Nanobody design against a Trm112p-domain protein from Rhizophagus

A leucine on a target helix sits at the centre of this site, with aromatic and aliphatic side chains of the binder gathered around it. The target is a Trm112p-domain-containing protein from Rhizophagus, and the binder is a 116-residue nanobody. All structures here, and every verdict on whether binding rises, falls or holds, are computed rather than measured.

Target sequence: MRLVTHNMLQCHVKGCNSNNFPLQLSDVEIEIQETDFNPKFLRNMLSKLEWNALVKTALEINITTLPNVLPNDLDEEFLKMLHRVLLETHIKQGQMICPNCNHTYPIKDGIPNMLLSETET

Starting nanobody: QLQLVESGGGLVQAGGSMRLSCAASGSISNYLMGWHRQAPGKQRELVAAIKDDFTYYDDSVKGRFTISRDNTKNTVYLQMNSLKVEDTAVYYCARADSNRPGFAYWGQGTQVTVSS

Co-folded model of the target and the binder:
């Protein structure tokens, strides 16, 4: 699972309607997988990102290269750094925990399990 | 190994101020240091972090809390102003390890209780 994917995931347990994003990473294994740099894709993605959640999640995995505030001037150095963090950083194993209801979503072989039981829907 | 000891917690009225200290038994220079908190029945959450000139604050504490450090004393501080009942938690100091994701070294915690 890439960090861009994590930035889009929210707890969906029935009745969990606040403080349910971002999901907290726990016991994770990280793998860097190189991919082609695409600055046009990154520029288009920026307006859709939850930036503060991305910074918080990156800190949970010891990544401190993201600025606290998204800069107005997006130079190539910034976009290359963002590409590495957002698109090349993969969570292979571990879990995501809702900060509100404590529900746990496992990650196995890079795939987040977002399935719920009937009582949780 | 590295030991972290928090101090400065206690009881405070809402709107009050408190300063937490975290003394490390080794160097904190060039490491990501963090303050986390855990309220009853909640997960431990990152409140603030510092490395070099970089600082991070959770939205719930931004503008009220200030993280700082003294590398010569191997000490990290959390200044907490305008405290709210919702800030009631055990506060933990932590240091990251460059070799693993997340924070690797943790203190025992100090209780902060904010009364209305």
């Amino acid at each position: 699972m890439r960090l861009v994917t994590h930035n889009m995931l929210q707890c969906h347990v029935k009745g969990c309607n606040s403080n349910n994003f971002p999901l907290q990473l726990s016991d994770v294994e990280i793998e860097i997988q190189e991919t082609d740099f695409n600055p046009k894709f990154l520029r288009n993605m920026l307006s859709k990102l939850e930036w503060n959640a991305l910074v918080k999640t990156a800190l949970e995995i010891n990544i401190t290269t993201l600025p606290n505030v998204l800069p107005n001037d997006l130079d190539e150095e910034f976009l290359k750094m963002l590409h590495r963090v957002l698109l090349e950083t993969h969570i292979k194993q571990g879990q995501m925990i809702c900060p509100n209801c404590n529900h746990t979503y496992p990650i196995k072989d890079g795939i987040p399990n977002m399935l719920l039981s009937e009582t949780e829907t | 190994q590295l030991q972290l000891v928090e101090s400065g917690g206690g009881l405070v009225q809402a709107g009050g101020s408190m300063r937490l200290s975290c003394a490390a038994s080794g160097s904190i220079s060039n490491y990501l240091m963090g303050w986390h908190r855990q309220a009853p029945g909640k997960q431990r959450e990152l409140v603030a972090a510092i490395k070099d000139d970089f600082t991070y604050y959770d939205d719930s504490v931004k503008g009220r809390f200030t993280i700082s450090r003294d590398n010569t004393k191997n000490t990290v501080y959390l200044q907490m102003n305008s405290l709210k009942v919702e800030d009631t938690a055990v506060y933990y100091c932590a240091r990251a390890d460059s070799n693993r994701p997340g924070f690797a070294y943790w203190g025992q915690g100090t209780q902060v209780t904010v009364s209305s």

Residues are numbered sequentially along each chain, without an antibody scheme. The central leucine is the target's Leu59, and it meets the binder's Leu32 (CDR1), Leu46 (framework), Phe54 and Tyr56 (both CDR2). CDR3 lies against the target's Glu60 to Asn62 and reaches Val28 and Ile30. Each step makes one or more swaps in the parent sequence, meaning the best design so far. All swaps are in the binder.

1. F54E + T55E + G102T. In CDR2, Phe54 rests against the target's Leu59 and Thr55 has a backbone hydrogen bond with Asn68, while Gly102 in CDR3 pairs backbone to backbone with the target's Glu60. The modelled interaction gets weaker, and the starting design remains the parent sequence. The variant has no reliable placement. Putting a carboxylate where a ring covered leucine is a plausible cost, but the swaps cannot be judged separately.

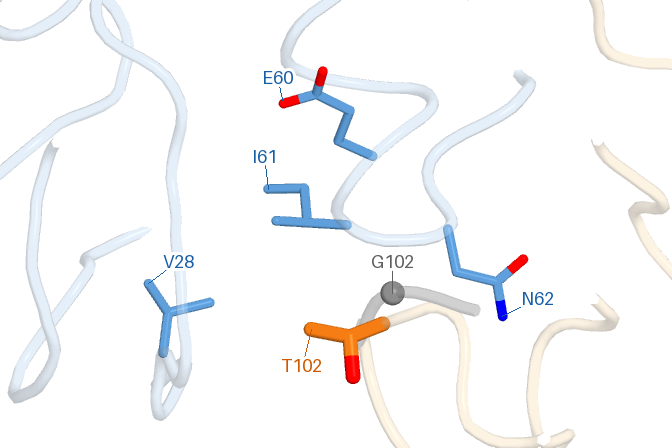
G102T near the target's Val28, Glu60, Ile61 and Asn62, with the old residue gray, the new one orange and the target's residues blue. Here and below, any dashes link polar atoms that lie close in one sampled model; the text counts only contacts that most of the models share.

2. K51L + T55L + G102E. Lys51 in CDR2 leans on the target's Thr64, and Thr55 and Gly102 make their backbone hydrogen bonds with the target's Asn68 and Glu60. This combination is expected to hurt and is dropped. Its contacts are too uncertain to describe. A new glutamate near Glu60 could be repelled, though either leucine might equally be responsible.

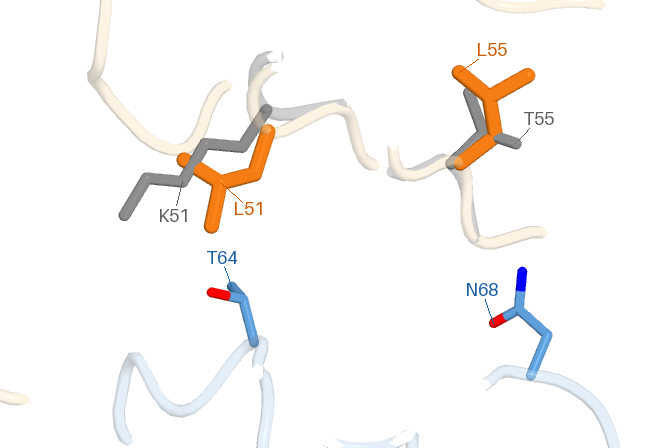
K51L + T55L overlaid on the parent's pose, with the target's Thr64 and Asn68.

3. P101Y. Pro101 in CDR3 sits on a nonpolar patch formed by the target's Val28, Ile30 and Ile61. With tyrosine the modelled interaction gets stronger, and the swap enters the parent sequence. Tyr101 lies against Ile30 and Ile61, while the binder's Ala96 gains contact with the target's Asn62 and its Phe103 with Glu60. A broad ring probably suits the isoleucines, and the neighbouring gains suggest that the loop as a whole settles closer.

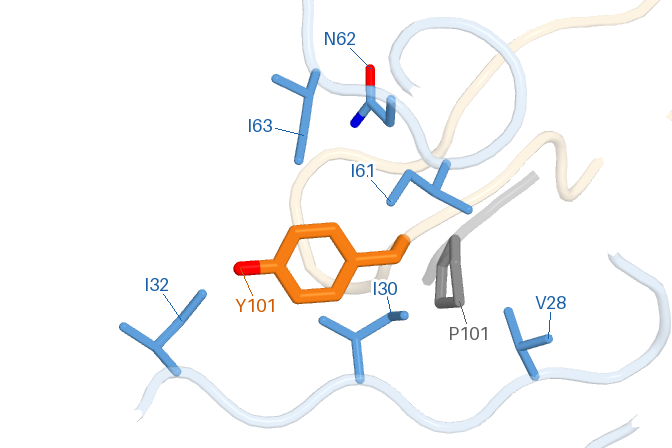
P101Y with the target's Val28, Ile30, Ile32, Ile61 and Ile63.

4. Y56Q. Tyr56 in CDR2 lies along the target helix, across Val55, Lys56 and Leu59. Glutamine is expected to hurt badly, so tyrosine stays. No dependable complex emerges for the variant. A slim, polar amide probably cannot replace the flat surface that the ring offers to valine, leucine and the hydrocarbon stem of lysine.

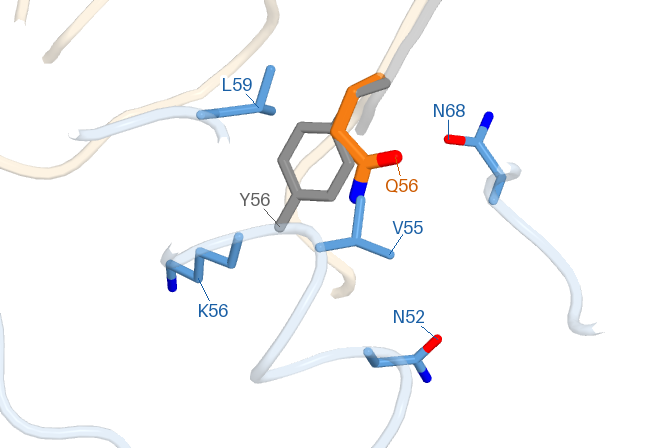
Y56Q beside the target's Val55, Lys56 and Leu59.

5. A96R. Ala96, near the start of CDR3, touches the target's Asn62 in the parent sequence. The swap makes the modelled interaction weaker and is not kept. Where the arginine would lie is unclear, but a long, charged side chain may not fit where a methyl group lets the two loops approach.

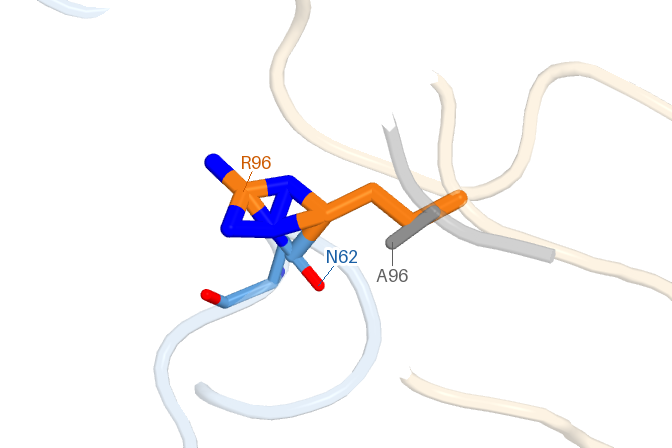
A96R next to the target's Asn62.

6. L32V + T55I + G102Q. Leu32 spans the target's Leu59 and Thr64, Thr55 has its backbone bond with Asn68, and Gly102 now only grazes the target's Glu60, Ile61 and Asn62. The modelled interaction gets much weaker, and the parent sequence stands. With no trustworthy structure for the variant and changes in all three CDRs, this step cannot locate the cause.

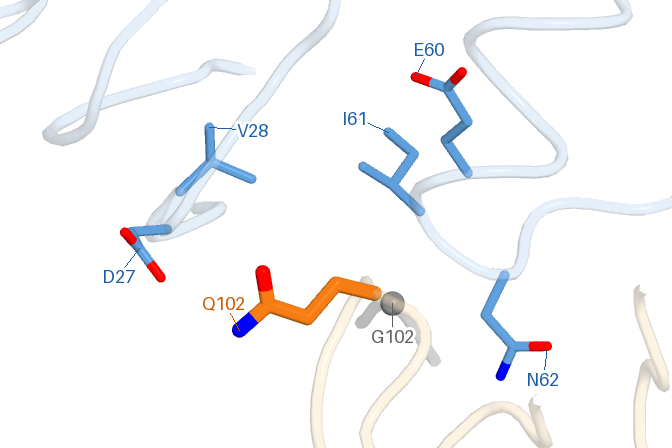
G102Q with the target's Asp27, Val28, Glu60, Ile61 and Asn62.

7. L32M. The branched side chain of Leu32 in CDR1 contacts the target's Leu59 and Thr64. Methionine is expected to hurt, and leucine is retained. The variant's position on the target is unresolved. Since methionine is also nonpolar and similar in volume, its longer, more flexible shape may be the drawback.

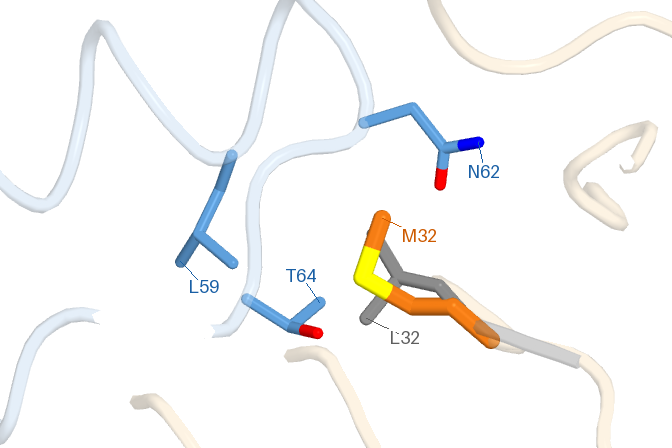
L32M near the target's Leu59, Asn62 and Thr64.

8. Y56E. This swap replaces the ring covering the target's Val55, Lys56 and Leu59 with an acid. The modelled interaction becomes far weaker, and the swap is discarded. Glutamate could in principle pair with Lys56, but there is no credible structure to show that it does. As with glutamine, the likely problem is the loss of a broad packing surface.

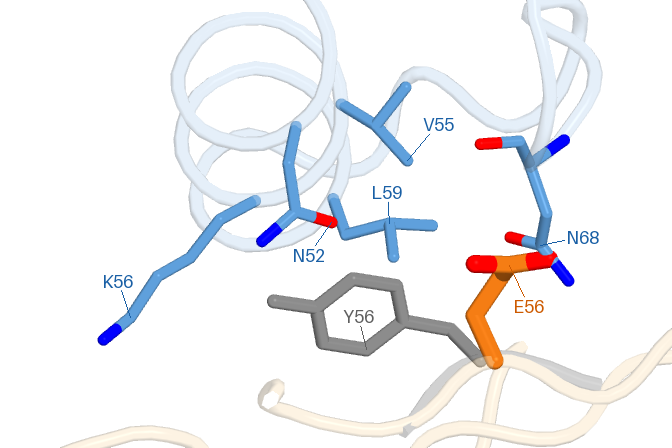
Y56E overlaid on the parent's pose, with the target's Val55, Lys56 and Leu59.

9. A49Y. Ala49, at the start of CDR2, makes only glancing contact with the target's Leu59. Tyrosine here is expected to hurt a great deal, so alanine stays. The new contacts cannot be established. The light touch of alanine need not mean there is room to spare, and a large ring may crowd the binder residues already around Leu59.

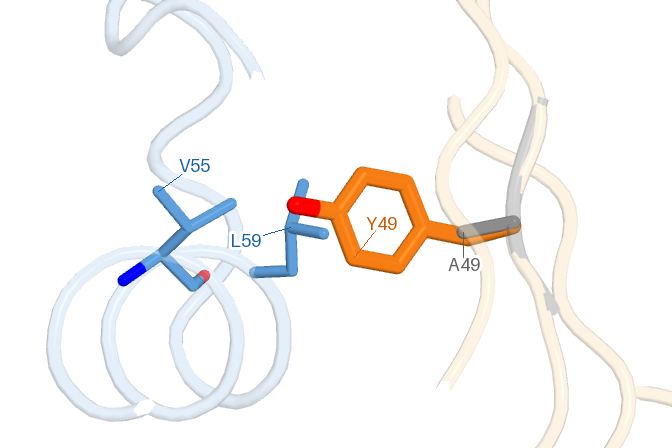
A49Y overlaid on the parent's pose, with the target's Val55 and Leu59.

10. L32V. Leu32, which touches the target's Leu59 and Thr64, is shortened by one carbon. The modelled interaction is essentially unchanged, and the parent sequence keeps leucine. Val32 only brushes the target's Asn62 and Thr64. Other binder residues lose target contacts too: Leu46 with Leu59, Phe103 with Glu60, and Asp59 its hydrogen bond with Asn52. These losses do not explain the even outcome. Still, the result suggests that valine alone does not account for step 6.

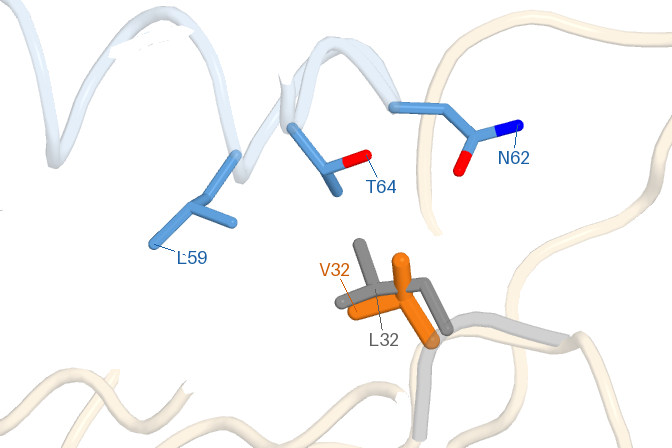
L32V with the target's Leu59, Asn62 and Thr64.

11. F54I + Y56E + D97H. Phe54 and Tyr56 share the target's Leu59, with Tyr56 also covering Val55 and Lys56, and Asp97 in CDR3 has a backbone hydrogen bond with the target's Asn62. Together the swaps make the modelled interaction much weaker, and none is kept. The variant finds no convincing arrangement. Y56E is very costly alone and could suffice here, so little can be said about its companions.

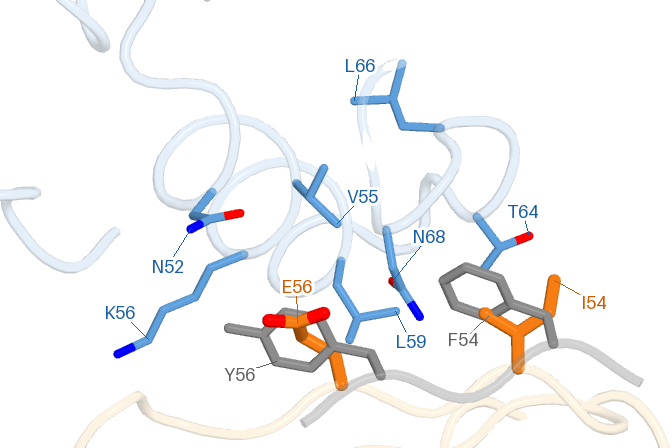
F54I + Y56E with the target's Val55, Lys56, Leu59 and Asn68.

12. L32T. Threonine takes the place of the leucine lying against the target's Leu59 and Thr64. The swap is expected to hurt and is left behind. Its contacts are uncertain, but the comparison with valine is useful: the two have nearly the same shape, and threonine carries a hydroxyl in place of a methyl. Polarity therefore seems unwelcome at this position.

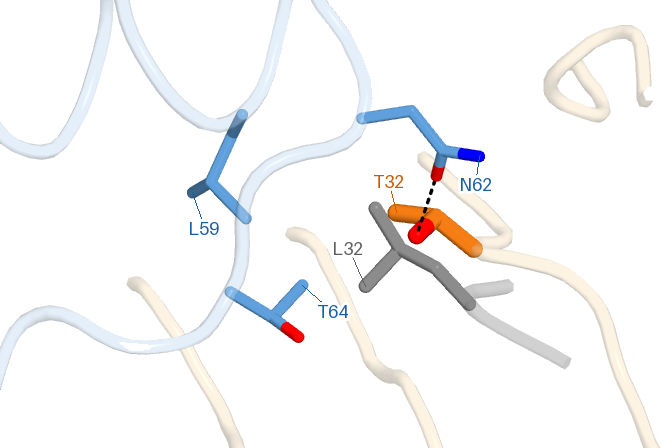
L32T beside the target's Leu59, Asn62 and Thr64.

13. L32F + A49M + Y56W. Leu32 and Tyr56 both press on the target's Leu59, and Ala49 just reaches it. The modelled interaction gets far weaker, leaving the parent sequence as it is. No binding geometry can be trusted for this variant. Enlarging all these side chains around one leucine may overfill the space, although no single swap can be blamed.

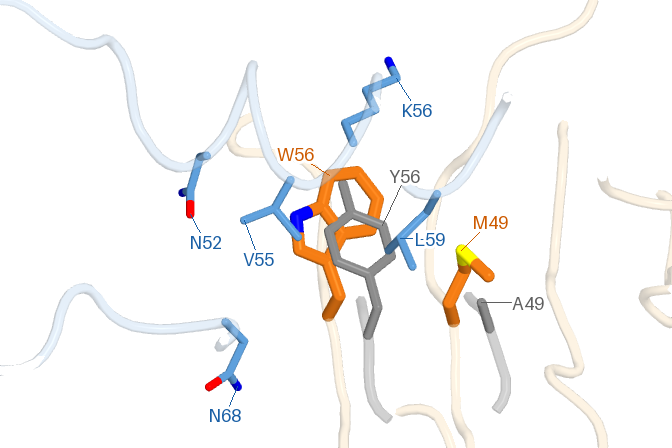
A49M + Y56W near the target's Val55, Lys56 and Leu59.

14. L32V + F54Y + Y101I. Leu32 meets the target's Leu59 and Thr64, Phe54 meets Leu59, and Tyr101 covers the target's Ile30 and Ile61. The set is expected to hurt severely and is not carried forward. There are no reliable contacts to inspect. Valine is neutral alone, which points to one of the other swaps or to the way they combine.

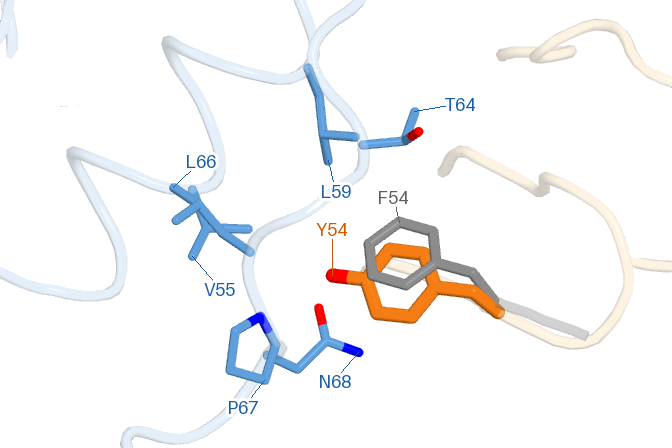
F54Y overlaid on the parent's pose, with the target's Leu59, Leu66 and Asn68.

15. Y101R. The ring of Tyr101 in CDR3 rests on the target's Ile30 and Ile61. With arginine the modelled interaction gets much stronger, and this variant becomes the parent sequence. Arg101 keeps contact with Ile30 only, and the binder's Asp59 loses its hydrogen bond with the target's Asn52. The contacts do not explain the gain. Arginine's hydrocarbon stem can lie on isoleucine and its charge might suit acidic residues in the area, but no salt bridge appears for it.

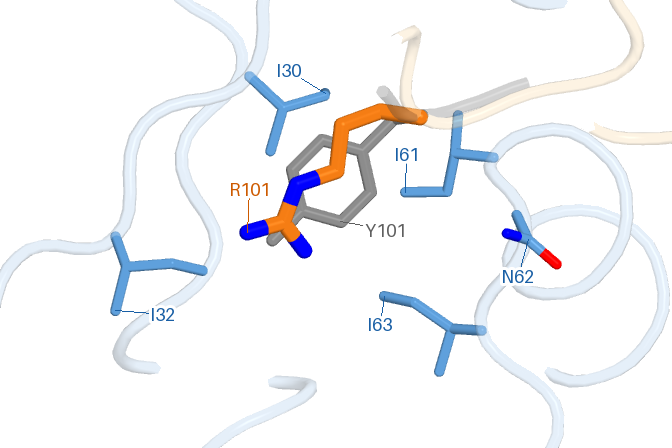
Y101R with the target's Ile30, Ile32, Ile61 and Ile63.

16. D58Y. Asp58 in CDR2 forms a salt bridge with Lys56 on the target helix. The swap is expected to hurt greatly, so aspartate remains. Tyr58 still lies against Lys56, the binder's Leu46 now reaches that lysine too, and its Asp59 regains the hydrogen bond with the target's Asn52. The added contacts apparently cannot make up for the lost charge pair.

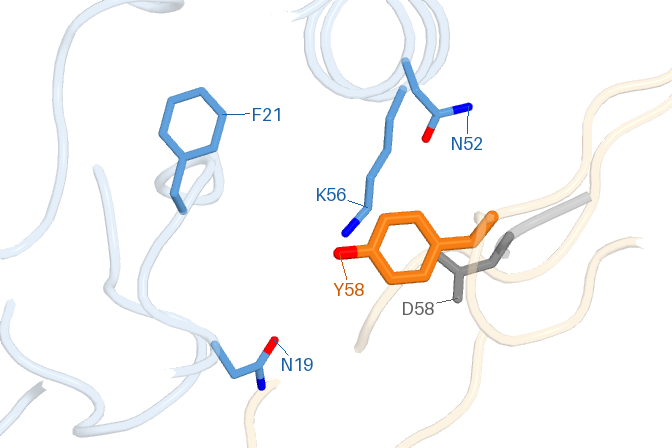
D58Y near the target's Asn19, Phe21, Asn52 and Lys56.

17. F54Y. In the current parent sequence, Phe54 contacts both Leu59 and Asn68 of the target. Adding a hydroxyl is expected to help, and the swap is carried forward. Tyr54 preserves that packing and adds a hydrogen bond to Asn68, the likely source of the gain. Tyrosine seems well suited to a spot between a nonpolar helix face and a polar loop residue. Its presence in step 14 shows how a combination can hide a useful swap.

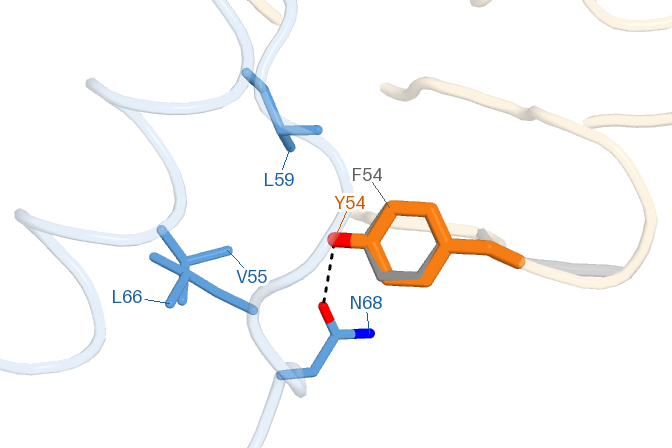
F54Y with the target's Val55, Leu59, Leu66 and Asn68.

18. S98K + R101Y + G102Q. Within CDR3, Ser98 skims the target's Asn62, Arg101 by now has no consistent partner, and Gly102 lightly touches the target's Glu60, Ile61 and Asn62. The modelled interaction gets stronger, and all three swaps are kept. Tyr101 spreads across the target's Ile30, Ile32, Ile61 and Ile63, and the binder's Arg100 gains a backbone hydrogen bond with Asn62. Lys98 and Gln102 make only marginal contact. They may reshape the loop so that tyrosine covers more than it does in step 3, but the credit belongs to the set.

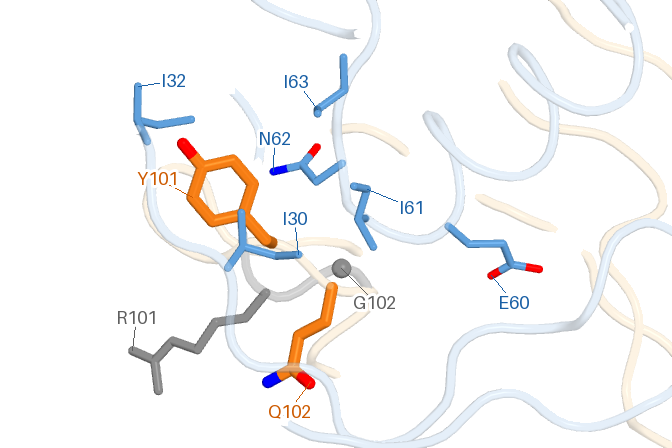
R101Y + G102Q with the target's Ile30, Ile32 and Glu60 to Ile63.

The best design overall is the product of step 18, which differs from the start by F54Y + S98K + P101Y + G102Q. Its modelled interaction is much stronger than that of the starting nanobody, and its interface is predicted with confidence.

Final nanobody: QLQLVESGGGLVQAGGSMRLSCAASGSISNYLMGWHRQAPGKQRELVAAIKDDYTYYDDSVKGRFTISRDNTKNTVYLQMNSLKVEDTAVYYCARADKNRYQFAYWGQGTQVTVSS

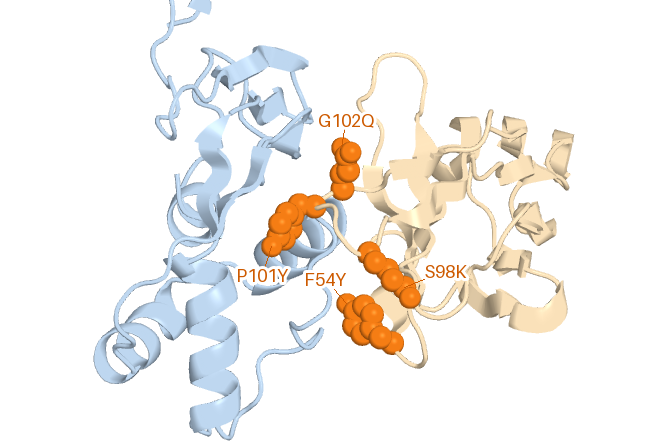
The whole final complex, with the target pale blue, the binder pale orange and the side chains that differ from the start as orange spheres.

The predictions favor a closely fitted, largely nonpolar surface around the target's Leu59. In the binder, that means Tyr56 across the helix, Tyr54 adding a hydrogen bond to the target's Asn68, a small residue at 49, and leucine or valine at 32. They also favor an acid at binder position 58 to pair with the target's Lys56. In the final model the framework contributes as well, although no step tests it: Leu46 meets the target's Leu59, Glu45 pairs with Lys56, His36 hydrogen bonds to Glu60, and Gly41 and Gln43 to Asn102.

In CDR3, the predictions favor a large side chain at 101, facing the target's isoleucine patch. The choice appears to depend on its neighbours: arginine does better than tyrosine alongside Ser98 and Gly102, while the best design has tyrosine with Lys98 and Gln102. Ala96 and backbone hydrogen bonds at Asp97 and Arg100 hold this loop against the target's Asn62.

The binder changes to avoid, by these predictions, are glutamine or glutamate at 56, tyrosine at 49 or 58, arginine at 96, and methionine or threonine at 32. Enlarging several residues around the target's Leu59 at once is also expected to hurt. So is every tested combination that replaces the binder's Thr55, although that position is never changed alone.